The target, a bacterial HEPN domain-containing protein, has the sequence: MEAKDFLEVAKRLLNSEDEADRRTSISRAYYAVFNQVKSFLANANIKLPKDAAGHEKAHQYLLNSGIQEARKLADALSNLRNNRNDADYELLSPKFPYDKKNCGLACFKAVQFFERFDKINRARVA

The starting design, a 65-residue minibinder, has the sequence: MTKEEISEELIRLMKKYPAIYDILMNDDFDFANGGGYSEEEVLEELRNMDADILQIVLEVVLERL

The two are predicted to dock like this:
């Protein structure tokens, strides 16, 4: 199983008529990008903590990488994490409507993250 | 619509309506990200996306036009 598989789940749930499925789509989108970063770090022998500190350390590694585009991705990761927190926990007072459009825009940002992170890694290997 | 058809429609609309680039630079899209993507960079990134995602982009830009 790869981090990309979570992104495919997010895309499948995005168009559901059930709000719970659309909220789940946002949660899976975040975990796709988080696990992409986690897997990259694991291949570099950097193991993240399994709790909330792991999410914060993934952000820190992007922010402190010395790569300008990775610093921009650190901001994107935090925003996607905030979306996941809202989707999972804010049942009565969410920050935005979980319609197909807003959930689609969140999924779009996860796709952007995935592509941009892959570009950074390919450029460094060259 | 296929992703190719949606991509061509977005290109056509961007040529006809310069405001679409400004819409894509909004906070809802990460193309403004610290310095702004060029029109060419925006189109390149959009061409790599799935049809379902591109359809949402198209619907959003048409609503805001």
């Amino acid at each position: 199983m790869e981090a990309k598989d979570f992104l495919e789940v997010a895309k499948r749930l995005l168009n559901s008529e059930d709000e719970a499925d659309r909220r789940t789509s946002i949660s899976r989108a975040y975990y796709a990008v988080f696990n992409q970063v986690k897997s990259f770090l694991a291949n570099a022998n950097i193991k993240l903590p399994k709790d909330a500190a792991g999410h914060e350390k993934a952000h820190q590694y992007l922010l402190n990488s010395g790569i300008q585009e990775a610093r921009k991705l650190a901001d994107a990761l935090s925003n996607l994490r905030n979306n996941r927190n809202d989707a999972d926990y804010e049942l009565l007072s969410p920050k935005f409507p979980y319609d197909k459009k807003n959930c689609g825009l969140a999924c779009f940002k996860a796709v952007q993250f995935f592509e941009r992170f892959d570009k950074i890694n390919r450029a460094r290997v060259a | 619509m296929t992703k190719e058809e949606i991509s061509e429609e977005l290109i056509r609309l961007m040529k006809k309506y310069p405001a679409i680039y400004d819409i894509l630079m909004n906070d809802d899209f990460d193309f403004a990200n610290g310095g702004g993507y060029s029109e060419e960079e925006v189109l390149e990134e959009l061409r790599n996306m799935d049809a379902d995602i591109l359809q949402i982009v198209l619907e959003v830009v048409l609503e805001r036009l």

The site is helical, with a nonpolar patch (G104, L105, F108, V111) bordered by basic residues (K11, K72, K101, K109, R116). The starting binder meets it with helices 3 and 4 and nearby loops. All structures and binding outcomes described here come from computational prediction rather than measurement. Each mutant is compared with the parent, the best design so far, and its swaps are carried forward only where stated.

D30Q is expected to be a much weaker binder than the parent. The binder's loop residue D30 forms a salt bridge with target K109 and a backbone hydrogen bond to R116. Neutral glutamine cannot keep the charge pair, which may be why the mutant has no reliable placement on the target.

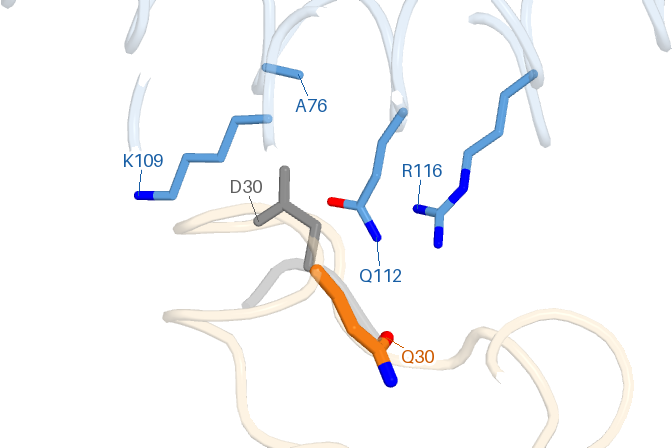
D30Q is shown near target A76, K109, Q112 and R116, with the old side chain gray, the new one orange and target residues blue. Dashes in these pictures mark polar contacts in a single prediction; some don't hold up in repeat predictions, and the text doesn't count them.

I56L, in helix 4, is predicted to give a weaker binder. Isoleucine rests against target G104, whereas leucine meets target L14. The binder shifts, and its D27, D28 and D30 lose contacts with target K109 and L105, suggesting that a change in side-chain branching can unsettle a distant loop.

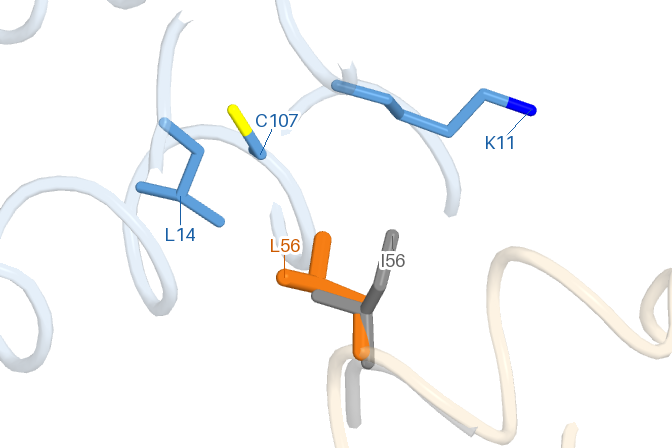
I56L is shown with target K11, L14 and C107, the old binder overlaid on the new pose.

With I56Y, the expectation is a much weaker binder. No dependable complex emerges, so the cause is uncertain, but in this parent's arrangement the space over target G104 may be too tight for an aromatic ring.

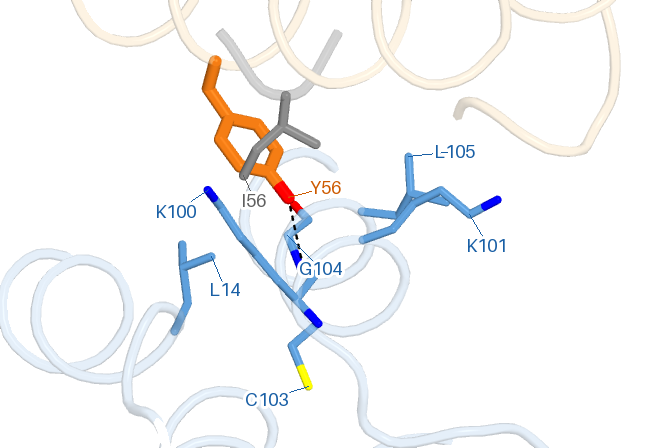
I56Y is shown among target L14, K100, K101, C103, G104 and L105.

N33A is expected to bind about as well as the parent. The binder's loop gives up its packing and backbone hydrogen bond with target K72, while its I56 gains contact with target L105. The asparagine's contacts therefore seem dispensable or easily offset.

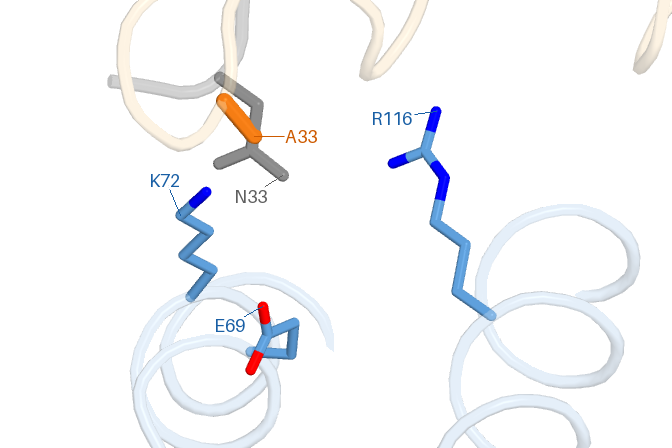
N33A appears beside target E69, K72 and R116.

The double mutant M49I/I56Y is expected to be a weaker binder. It replaces both the loop methionine lying against target F108 and V111 and the isoleucine over G104. Its position on the target is unresolved, so contacts cannot explain what each swap does.

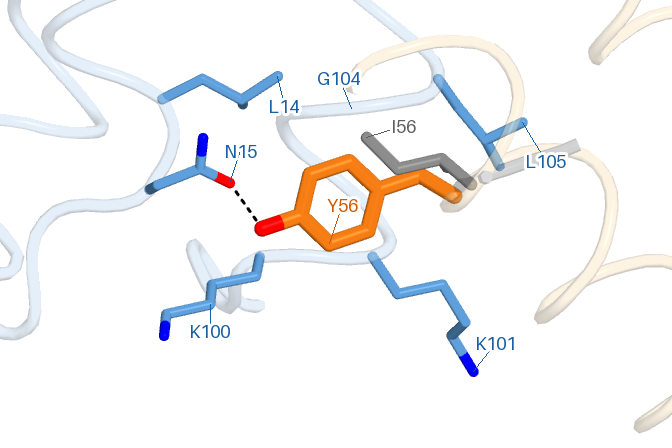
I56Y is drawn with target L14, N15, K100, K101, G104 and L105.

For D28P/N33A, a weaker binder is predicted. P28 lacks the aspartate's contact with target L105, and A33 only grazes target A76. The binder moves, gaining contacts with target K72 and E69 but losing loop contacts with F108 and K109. Since N33A alone is neutral, the likely cause is proline, which restricts the backbone.

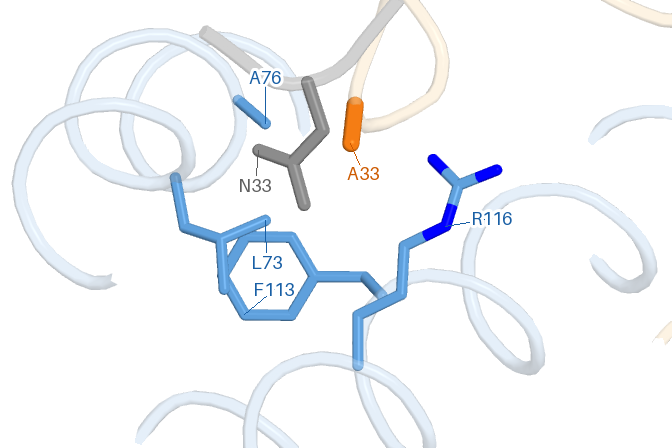
N33A is shown with target L73, A76, F113 and R116, the old binder overlaid on the new pose.

F29H/M49S is expected to be a much weaker binder. In the parent, F29 covers target L105 and F108, and M49 covers target F108 and V111. Two more polar side chains plausibly suit this patch poorly, though the mutant cannot be placed reliably and neither swap can be singled out.

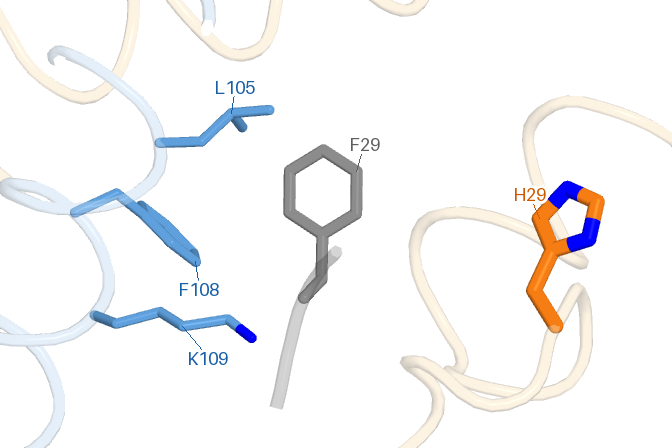
F29H is superposed on the parent's pose beside target L105, F108 and K109.

D50I yields what is expected to be a much weaker binder. The loop aspartate sits near the like charge of target E8 but forms a salt bridge with target K11. Isoleucine removes the charge and leaves no well-defined complex, suggesting that the attraction outweighs the repulsion.

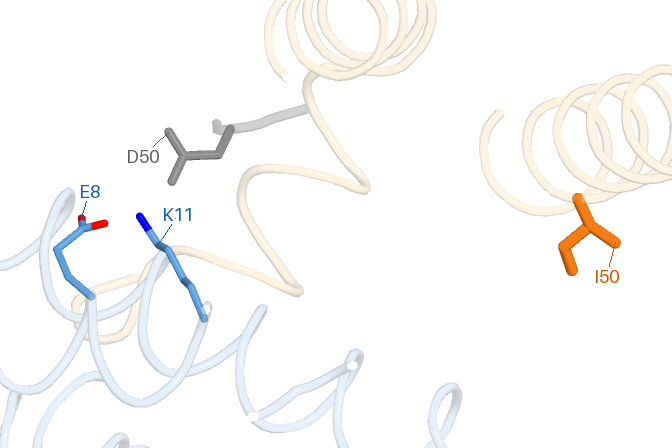
D50I is superposed on the parent's pose beside target E8 and K11.

D27A is predicted to be a weaker binder, and its placement is uncertain. This loop residue bonds to target K109 through its backbone, which alanine could also do, so the contact does not explain the result.

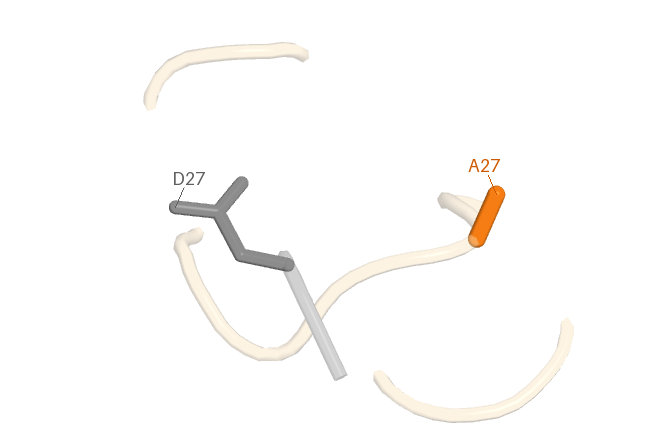
D27A is superposed on the parent's pose, with no target residue near enough to draw.

From E63D, in helix 4, a weaker binder is expected. Aspartate keeps the charge but is one methylene shorter, apparently too short for the salt bridge to target K101. The binder also shifts, and its D27 and D30 lose backbone hydrogen bonds to target K109 and R116, respectively.

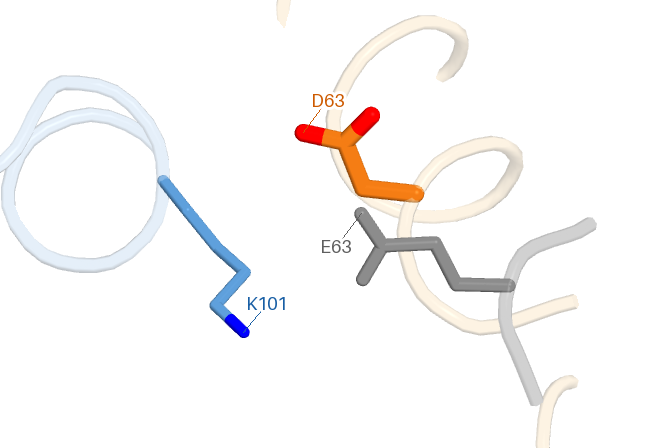
E63D appears with target K101.

N33S/I56Y is expected to be a weaker binder. The swaps shorten the loop residue touching target K72 and enlarge the helix residue over G104. The new contacts cannot be trusted, but the earlier single mutants make tyrosine the likelier cause.

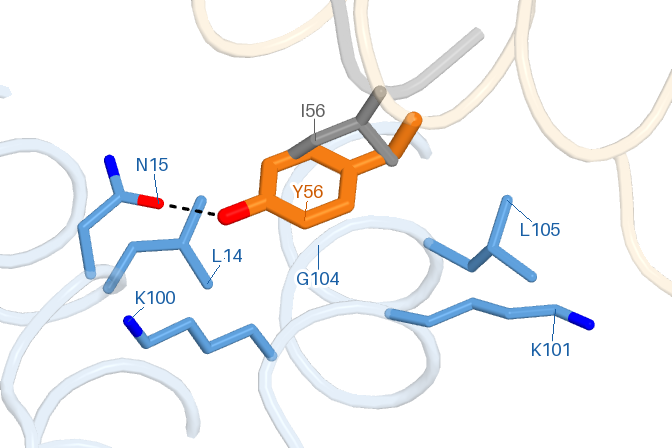
I56Y is shown near target L14, N15, K100, K101, G104 and L105.

For E44D/E63R, the prediction is a much weaker binder. E44, in binder helix 3, only brushes target K119, whereas E63 pairs with target K101. Arginine would put like charges together there, a plausible reason for the lack of a settled complex, although neither swap is tested alone.

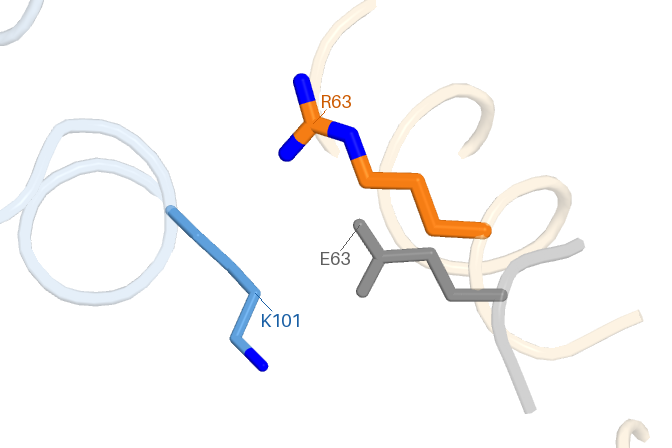
E63R appears with target K101.

D28E is expected to give a weaker binder. The loop aspartate lies against target L105, and glutamate adds length at the same charge. It may fit the loop less well, but the mutant's geometry is too uncertain to tell.

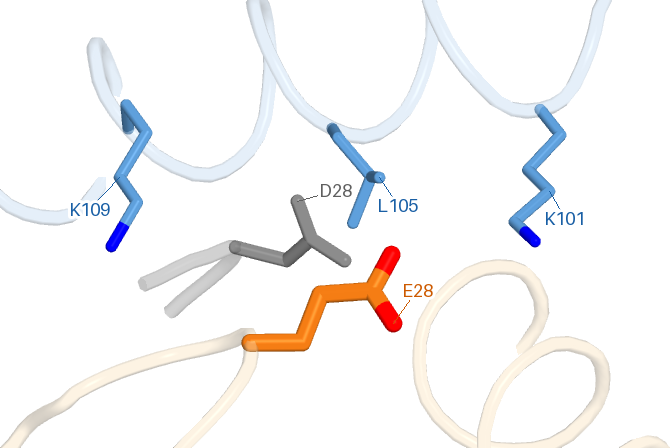
D28E is drawn near target K101, L105 and K109.

L46F/I56Y is expected to be a much stronger binder, and it becomes the parent. In helix 3, F46 keeps leucine's contact with target F108, now between two aromatic side chains. Y56 spreads across target L14, K100, K101 and G104 and hydrogen bonds to target N15, an environment suited to a broad ring with a polar tip.

The binder also repositions. Its loop residues D27, D28 and F29 lose contacts with target K109 and L105, while I23 and L24 of its helix 2 gain backbone hydrogen bonds to K109, and L24 meets target F108. Since I56Y alone is strongly unfavorable, F46 appears to permit an arrangement that accommodates tyrosine. The effect of L46F by itself is unknown.

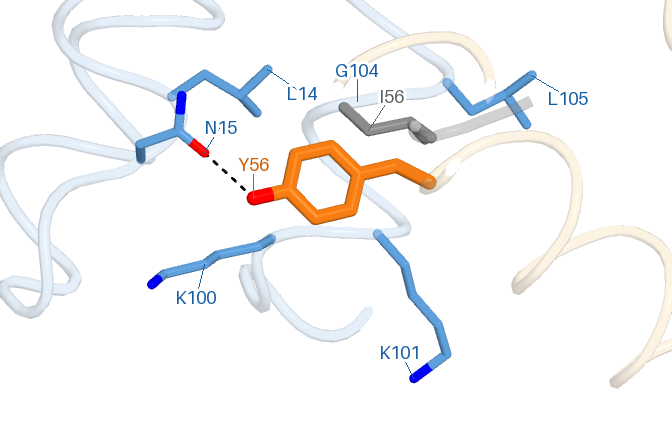
I56Y appears among target L14, N15, K100, K101, G104 and L105.

G34E is expected to be a binder on a par with this parent. Neither residue at this loop position holds a steady contact with the target, and a new backbone hydrogen bond from binder G35 to target K72 brings no evident benefit. The swap is not kept.

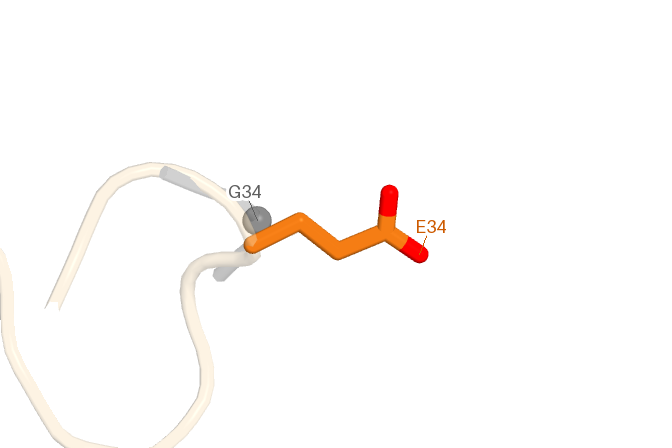
G34E is shown with no target residue near enough to draw.

With L24Q, in helix 2, a much weaker binder is predicted. Leucine lies against target F108 while its backbone bonds to target K109 and Q112. Glutamine offers the same backbone, so its polar side chain is the probable reason that no convincing complex forms.

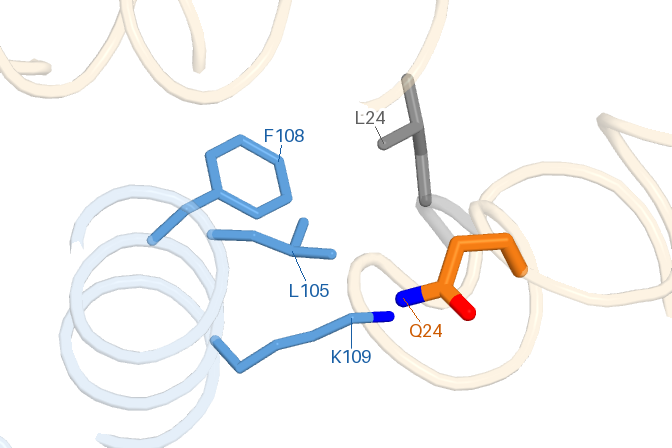
L24Q is superposed on the parent's pose beside target L105, F108 and K109.

L54F, in helix 4, is expected to be a much weaker binder. This leucine also touches target F108, and the mutant has no reliable placement. A larger, rigid ring may crowd a cluster that already includes binder L24 and F46.

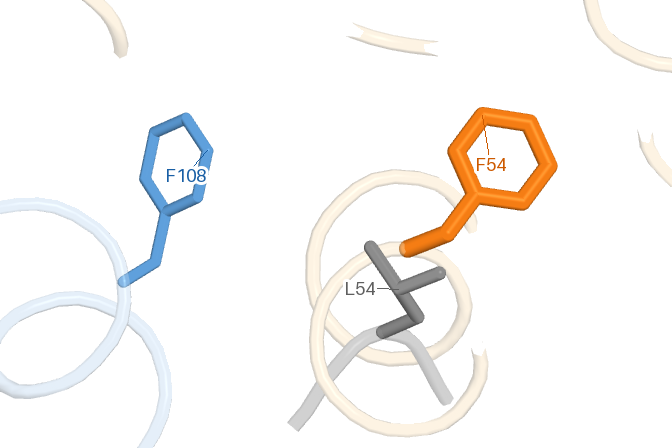
L54F appears with target F108.

I11V, in binder helix 1, is expected to give a stronger binder and is kept. Neither side chain makes steady contact with the target. Elsewhere, binder Y37 gains a hydrogen bond to target K72, and binder L24 loses its backbone bond to K109. The smaller residue may adjust the binder's internal packing, but the contacts do not clearly explain the gain.

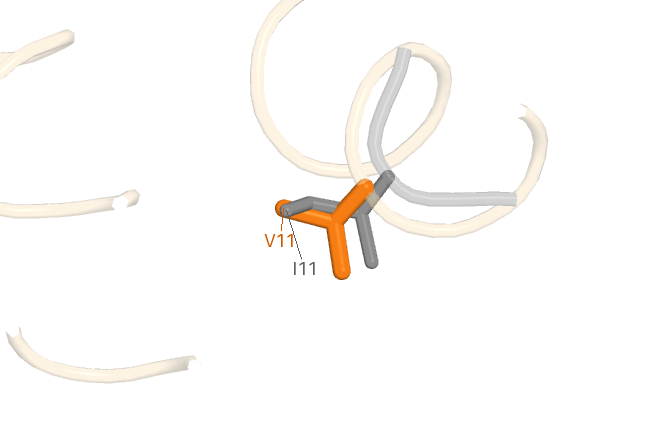
I11V is shown with no target residue near enough to draw.

The best design overall carries I11V/L46F/I56Y, has a confidently modelled interface and is expected to be a much stronger binder than the starting design. Its sequence is: MTKEEISEELVRLMKKYPAIYDILMNDDFDFANGGGYSEEEVLEEFRNMDADILQYVLEVVLERL

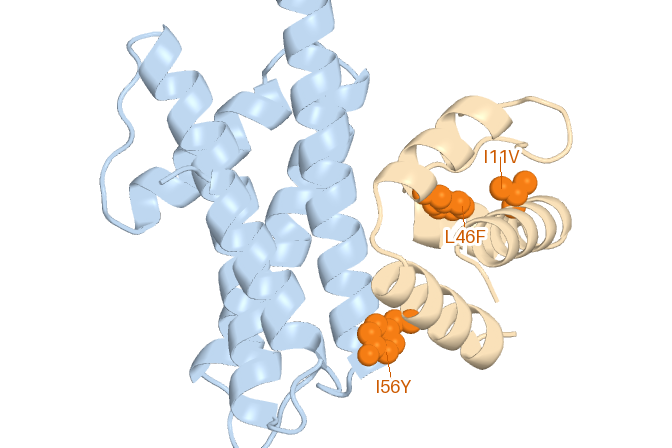
The whole final complex is shown with the target pale blue, the binder pale orange and the side chains that differ from the start as orange spheres.

The predictions favor a binder that surrounds target F108 with nonpolar side chains, here L24, F46, M49, I53, L54 and V57. They favor tyrosine at binder position 56, reaching across target G104 to L14 and N15, but among these mutants only together with F46. Away from the interface, valine is preferred to isoleucine at binder position 11.

Around the nonpolar patch, the favored design meets basic target residues with acidic ones: D27 pairs with target K72, E45 with R116, D50 with K11 and E63 with K101, where glutamate's length seems to matter. Binder Y37 and the backbone of helix 2 add hydrogen bonds. The predictions argue against polar swaps beside target F108, extra bulk at binder position 54, and neutralizing or shortening the acidic partners of the target's lysines.